# An antibody Fv against an Escherichia outer membrane autotransporter

The starting design is an antibody Fv, a paired set of heavy-chain and light-chain variable domains, set against an Escherichia outer membrane autotransporter, possibly just one domain of it. All structures and outcomes here come from computation, not experiment. Residues are numbered sequentially along each chain, not by an antibody scheme.

Target: MNGTAEYSILNDGYQIVQMGGAANQTTLNNGVLQVYGAANEPTIKGGRLIIEKDGITVFAAIEKGGLLEVKEGD

Starting design: VH: EVQLVESGGGLVQPGGSLRLSCAASGFTFSSYVMHWVRQAPGKGLEWVAATLAKTGSTTYADSVKGRFTISADTSKNTAYLQMNSLRAEDTAVYYCAREDINRDIPFDYWGQGTLVTVSS VL: DIQMTQSPSSLSASVGDRVTITCRASQSIYNFLAWYQQKPGKAPKLLIYSATSLQSGVPSRFSGSRSGTDFTLTISSLQPEDFATYYCQQNFISFTFGQGTKVEIK

This is the structural model for those sequences.
């Protein structure tokens, strides 16, 4: 997705936040949220939040069972 | 040379506890997701748990939730699996493996495994 | 829970044969699929990741493919050292393995 998504709920899906896009207050119950752009105030109750090189997340809430993966650049 | 060395396996009675260790060397430990995978004698592979030391986040297979705890100590380059309330079906060789999340390469290196036997 | 169903459970083949092993996911896992080889008494070895990418150092006779939720590992010309058990693994969520396929050489 290339725009801004608000208050999305992911139950076992795969969502990509493209460079220049944002996901605000997304709840990940399971599945994968992959972020090249920005994920603001996500809540991760399960599944994987993947922050790609140059992607950002702020104020992430990671509950037990959720995996936060942050890729490092060169 | 990447190395992963498991230890801490042994014989334990049902309801008992064990702590497994996975000592890592040859790579930047905190940047890799560390996994535990088990294999019951004569059976297939079963993923158990994962952690990324950099973020402290963890996830578990449903079969071990509430009984097992994965952790990591970056000062010792070591991942741990605390196994409580052990059952006969937990009998297996336990492997640790690393995942290279920066290159999207799963489980590219594995340890030799350590045997856990849960027997009444 | 994502179930990974592997077939066949075992097979026998001759050196030089083309061998295919199939793995089906119970739901979409996109390309989050890996293949491993395991010989008796040893840890698994990664062959294929992201459904089709060949791991460094793995011979080119190994290849992976995907059609929807069906994944295939192919060995184009079986060699004596390929006698092993093969596992698929989804790494989309929770990292589930298939039950394995034992390849025996006639």
């Amino acid at each position: 997705m290339n725009g801004t998504a608000e208050y999305s709920i992911l139950n076992d899906g795969y969502q990509i936040v493209q460079m220049g896009g944002a996901a605000n207050q997304t709840t990940l119950n399971n599945g994968v949220l992959q972020v090249y752009g920005a994920a603001n105030e996500p809540t991760i109750k399960g599944g994987r939040l993947i922050i790609e090189k140059d992607g950002i997340t702020v104020f992430a809430a990671i509950e037990k069972g959720g995996l936060l993966e942050v890729k490092e650049g060169d | 040379e990447v190395q992963l060395v498991e230890s801490g396996g042994g014989l334990v009675q049902p309801g008992g506890s064990l702590r497994l260790s996975c000592a890592a060397s040859g790579f930047t430990f905190s940047s890799y997701v560390m996994h535990w995978v088990r294999q019951a004698p004569g059976k297939g592979l079963e993923w158990v748990a994962a952690t990324l030391a950099k973020t402290g986040s963890t996830t578990y297979a449903d079969s071990v939730k509430g009984r097992f705890t994965i952790s990591a100590d970056t000062s010792k380059n070591t991942a741990y699996l605390q196994m409580n309330s052990l059952r006969a079906e937990d009998t297996a060789v336990y492997y640790c493996a690393r995942e290279d999340i920066n290159r999207d390469i799963p489980f590219d290196y594995w340890g030799q495994g350590t045997l856990v036997t849960v027997s009444s | 829970d994502i179930q990974m169903t592997q077939s066949p459970s075992s097979l026998s083949a001759s050196v030089g044969d083309r061998v295919t092993i199939t793995c089906r996911a119970s739901q979409s896992i996109y390309n989050f699929l890996a293949w491993y080889q395991q010989k008796p008494g040893k840890a698994p070895k990664l062959l294929i990741y992201s459904a089709t990418s060949l791991q460094s150092g793995v011979p080119s006779r190994f290849s992976g493919s995907r059609s929807g939720t069906d994944f295939t590992l192919t060995i184009s010309s079986l060699q004596p050292e390929d006698f092993a058990t093969y596992y698929c693994q989804q790494n989309f969520i929770s990292f589930t393995f298939g039950q394995g396929t034992k390849v025996e050489i006639k």

Of the binding loops (CDRs), the light-chain ones cover target Y14, N30 to V32, and R48. Heavy-chain CDR-H2 runs alongside target G65 to L68, while CDR-H1 and CDR-H3 meet target E69 and E72. Heavy-chain E99, D104 and K54 form salt bridges with target R48, K71 and E72, respectively.

## The light-chain patch and the heavy-chain periphery

Round 1 tries light-chain Y30→I, replacing a CDR-L1 tyrosine that rests against target Y14. Swapping in isoleucine is predicted to weaken binding, so the starting design stays. The variant has no reliable placement on the target. A short, branched side chain probably cannot match the broad contact between two aromatic rings.

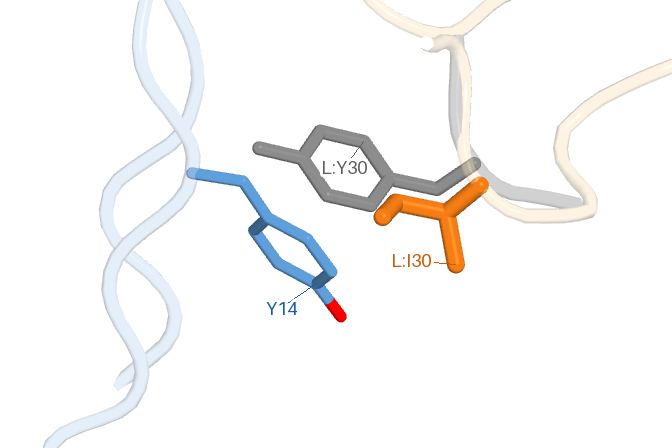
Light-chain Y30→I, overlaid on the earlier pose beside target Y14, with the old side chain gray, the new one orange and the target blue. Dashes in these pictures mark polar contacts in a single prediction; a bond that most other predictions lack is treated as absent in the text.

Round 2 tests heavy-chain S31→Y in CDR-H1, where serine hydrogen-bonds to target E72. Predicted binding is indistinguishable from the best design so far, and serine stays. The tyrosine lies against E72, so packing may make up for the lost bond.

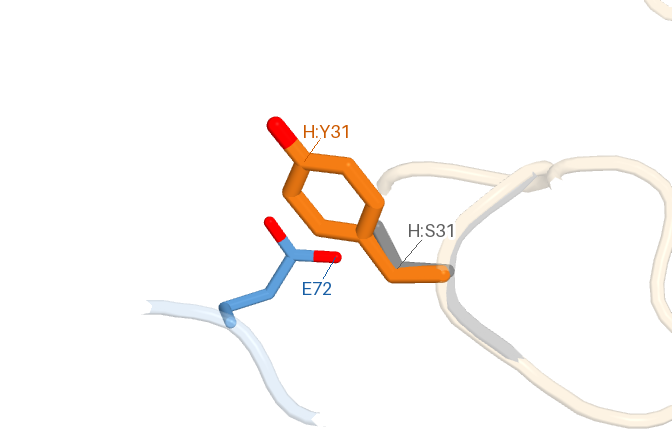
Heavy-chain S31→Y beside target E72.

Round 3 pairs heavy-chain T58→I with light-chain I93→Y. The threonine shares a backbone hydrogen bond with target G65, and the CDR-L3 isoleucine contacts target N30 and G31. Swap in both and the Fv ends up a stronger predicted binder, so both carry forward.

Heavy-chain I58 only grazes the target. Light-chain Y93 keeps the old contacts, reaches target R48, and packs against and hydrogen-bonds to target D12. A large ring with a hydroxyl plausibly suits this polar patch, though this round cannot separate the two substitutions.

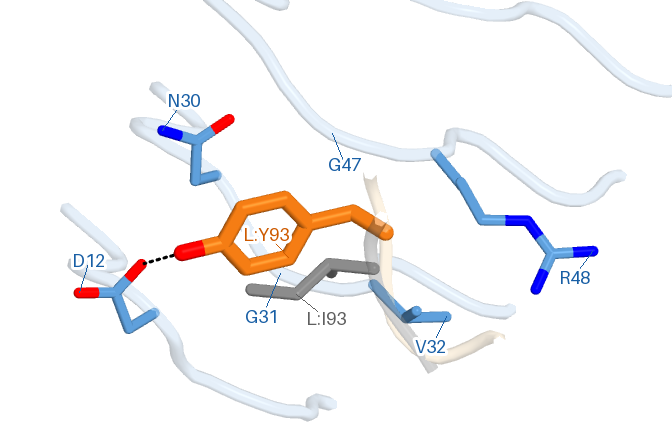
Light-chain I93→Y among target D12, N30, G31 and R48.

Round 4 makes light-chain F92→M, where the ring covers target D12, Y14, G31 and V32. The methionine variant is predicted to bind about as well and is not kept. It holds Y14 and V32 and trades the others for target G13, suggesting that flexible hydrophobic bulk can stand in for the ring.

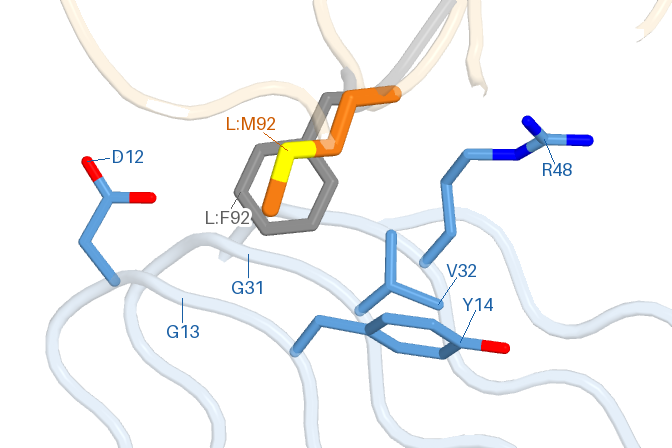
Light-chain F92→M near target D12, G13, Y14, G31 and V32.

Round 5 tries light-chain S94→N, at a position with no consistent target contact. As a variant of the best design so far, it is an equally effective binder in the prediction, and serine remains. Asparagine finds no steady partner either, which probably explains the indifference.

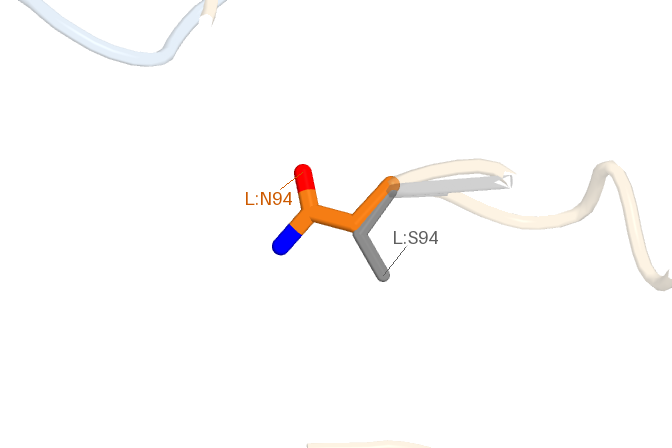
Light-chain S94→N, with no target residue close enough to draw.

## CDR-H2 beside target L68

Round 6 tests heavy-chain T55→I. The threonine packs against target L68 and hydrogen-bonds to its backbone. The computed verdict is an equivalent binder, so threonine stays. Isoleucine keeps the packing but cannot make the side-chain bond, and heavy-chain T59 loses touch with target G65. Extra hydrophobic surface may offset these losses.

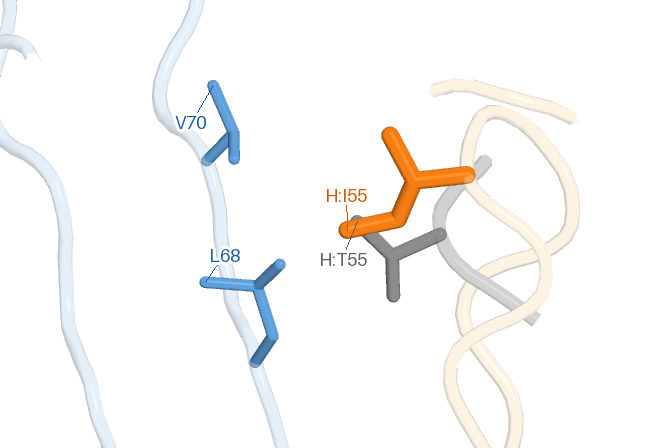
Heavy-chain T55→I near target L68 and V70.

Round 7 combines heavy-chain T55→S and S57→N. Both original residues contact target L68 and bond to its backbone, and S57 also touches target L67. Swapping in the pair leaves a weaker predicted binder, which is dropped.

Heavy-chain N57 preserves the serine's contacts, but S55 hardly reaches L68, and T59 again loses target G65. Removing the threonine's methyl group may loosen the loop, although the asparagine could also contribute.

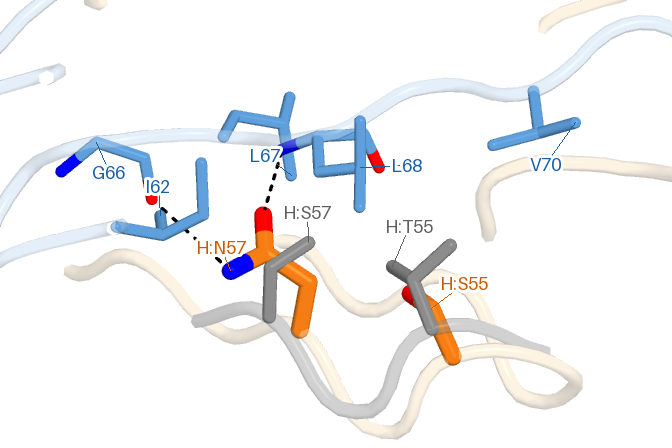
Heavy-chain T55→S and S57→N near target I62, L67, L68 and V70.

## Contacts across both chains

Round 8 brings together heavy-chain D104→Q and light-chain F95→S. The aspartate pairs with target K71 while sitting near the like-charged target E52, and the phenylalanine lies against target R48. The prediction flags far looser binding, and neither is kept.

No dependable pose emerges. Giving up both a salt bridge and a ring's packing probably outweighs any relief of repulsion, but the cost of each is unknown.

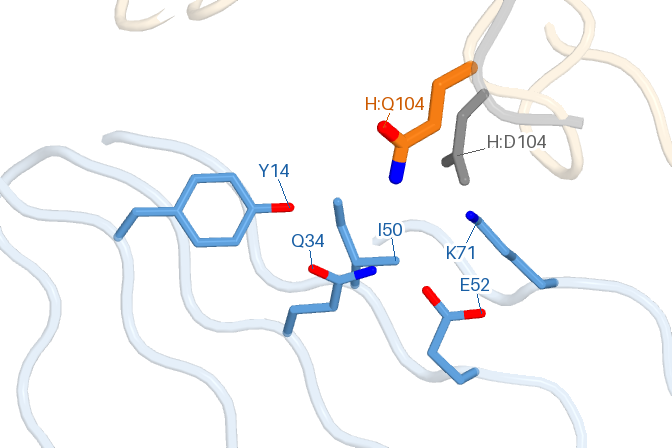
Heavy-chain D104→Q near target E52 and K71.

Round 9 makes heavy-chain I58→S, where contact with target G65 to L67 is marginal, and light-chain Y30→L, facing target Y14. With both in place, the Fv ends up a weaker predicted binder, and the pair is discarded.

The serine remains marginal. The leucine still reaches Y14, but light-chain F32 and F92 lose target V32 and D12, respectively. Together with round 1, this suggests that the tyrosine supports the aromatic cluster, though an effect of the serine cannot be excluded.

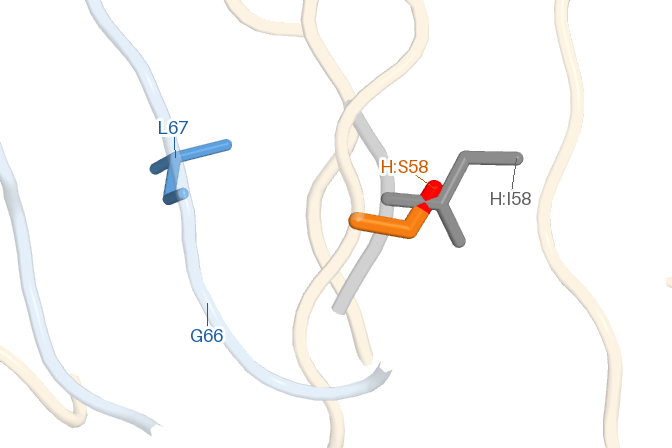
Heavy-chain I58→S beside target G66 and L67.

## CDR-H2 along the target strand

Round 10 tries heavy-chain S57→P, replacing the serine that contacts target L67 and L68 and bonds to the L68 backbone. The proline variant is predicted to bind far worse and is set aside. It yields no trustworthy pose. Proline has neither a hydroxyl nor a backbone NH to donate a hydrogen bond, and its ring may distort the loop.

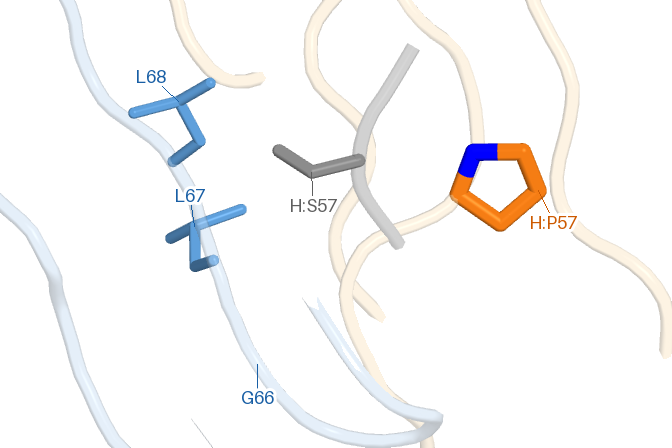
Heavy-chain S57→P, overlaid on the earlier pose beside target G66, L67 and L68.

Round 11 tests heavy-chain S57→T, starting from the same contacts with target L67 and L68. This variant is a stronger predicted binder and becomes the best design so far.

Threonine retains the hydrogen bond and also reaches target I62, while heavy-chain T59 and light-chain F95 gain contact with target L67. The added methyl group probably fills hydrophobic space without sacrificing the hydroxyl.

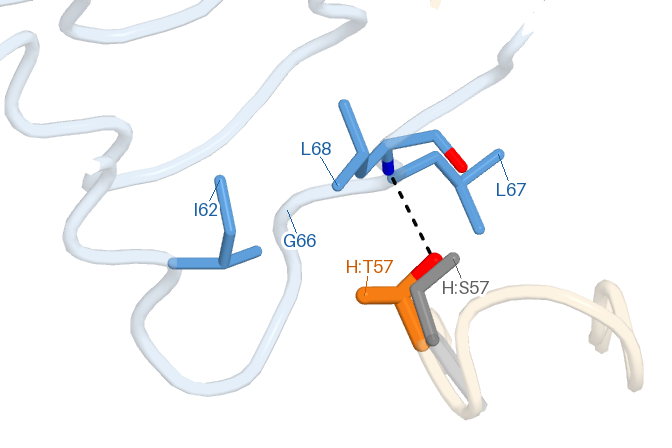
Heavy-chain S57→T among target I62, G66, L67 and L68.

Round 12 makes heavy-chain T59→D. The threonine bonds to the backbone of target G65 and packs against G65 and L67. The computed verdict is a severely impaired binder, so threonine stays. With no credible pose to inspect, a likely explanation is that a carboxylate sits poorly beside leucine and cannot donate a hydrogen bond to a backbone carbonyl.

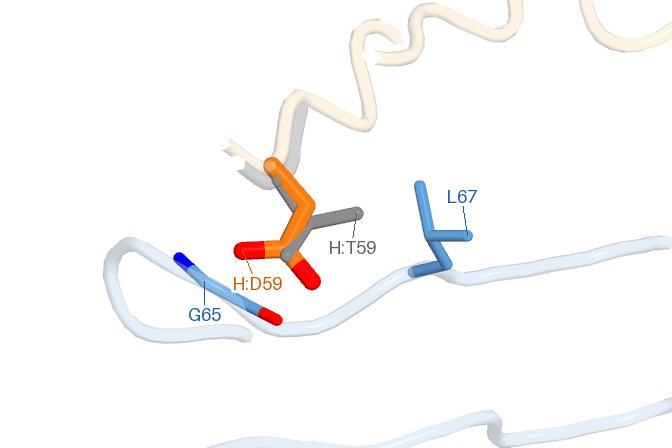
Heavy-chain T59→D, overlaid on the earlier pose beside target G65 and L67.

## CDR-H1 and neighbouring CDR-H2

Round 13 pairs heavy-chain S31→T and T57→S. The serine bonds to target E72, and the threonine contacts target I62, L67 and L68. Swapping in both is expected to weaken binding, so neither carries forward.

Heavy-chain T31 only brushes E72, and S57 no longer reaches I62. Undoing round 11 probably accounts for some of the decline, but the share due to position 31 is unresolved.

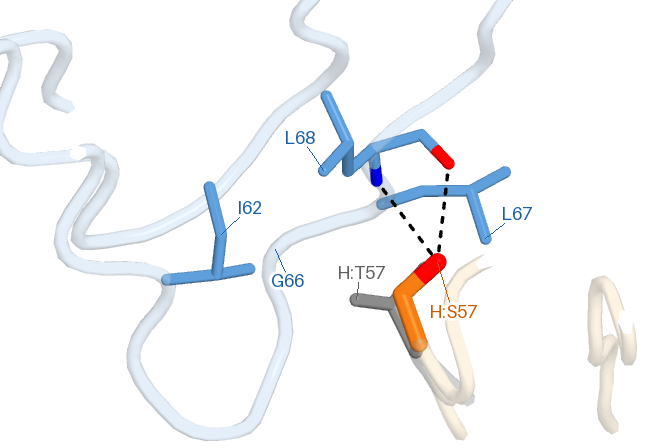
Heavy-chain T57→S near target I62, G66, L67 and L68.

Round 14 tries heavy-chain V33→L, where valine now scarcely touches target E69. The prediction points to tighter binding, making this the best design so far.

The longer leucine packs against both target L67 and E69, probably closing a gap. An unfavorable close approach between heavy-chain E99 and target E69 also disappears, which may help.

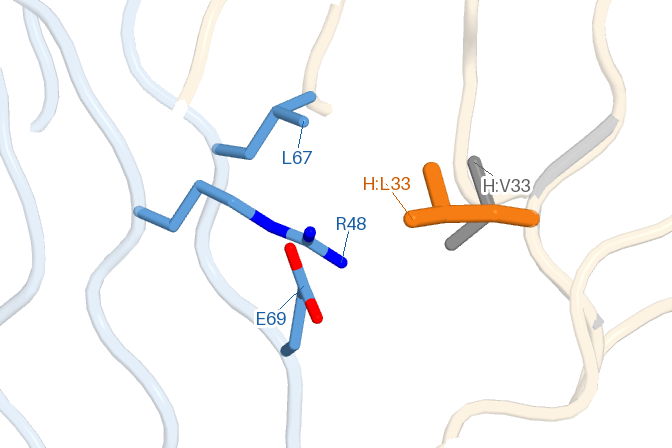
Heavy-chain V33→L near target R48, L67 and E69.

Round 15 tests heavy-chain I58→T, at a residue that now shares a backbone hydrogen bond with target G65. Swap threonine back in and predicted binding is about the same, so isoleucine stays.

The bond persists, as suits a contact that needs no particular side chain. This suggests that light-chain Y93 supplied the gain in round 3, although the surrounding design has since changed.

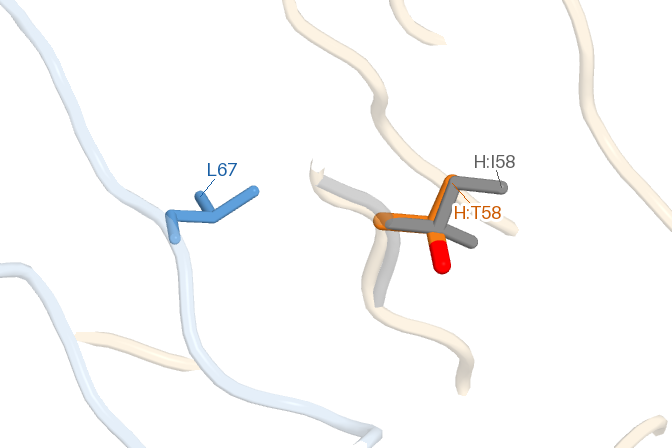
Heavy-chain I58→T beside target L67.

## What the target wants

The overall best design comes from round 14 and carries heavy-chain V33→L, S57→T and T58→I with light-chain I93→Y. It is predicted to bind far better than the start, with a confidently modelled interface.

Final design: VH: EVQLVESGGGLVQPGGSLRLSCAASGFTFSSYLMHWVRQAPGKGLEWVAATLAKTGTITYADSVKGRFTISADTSKNTAYLQMNSLRAEDTAVYYCAREDINRDIPFDYWGQGTLVTVSS VL: DIQMTQSPSSLSASVGDRVTITCRASQSIYNFLAWYQQKPGKAPKLLIYSATSLQSGVPSRFSGSRSGTDFTLTISSLQPEDFATYYCQQNFYSFTFGQGTKVEIK

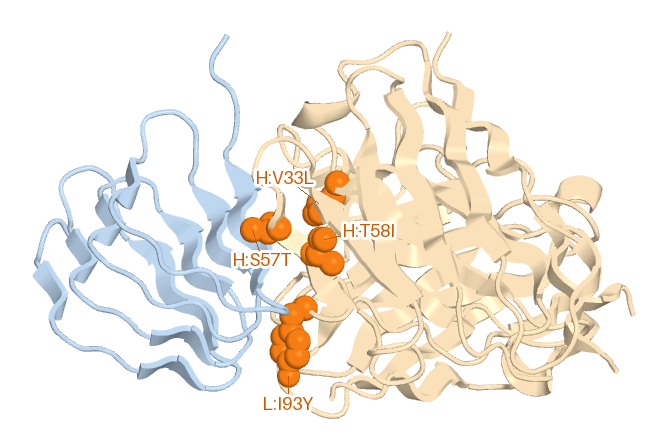
The whole final complex, with the target pale blue, the binder pale orange and side chains that differ from the start as orange spheres.

Along target I62 and G65 to E69, the predictions favor close packing combined with hydrogen bonds to the backbone. That means leucine at heavy-chain 33, threonine at 57 and 59, and threonine or isoleucine at 55. Around target D12, Y14 and N30 to V32, they favor tyrosines at light-chain 30 and 93, with phenylalanine or methionine at 92. The salt bridges to target R48, K71 and E72 persist in the best design, though none is tested alone.

Heavy-chain 31 and 58 and light-chain 94 each tolerate an alternative without predicted gain. The predictions argue against proline at heavy-chain 57, aspartate at heavy-chain 59, an aliphatic replacement for light-chain Y30, and giving up heavy-chain D104 and light-chain F95 together.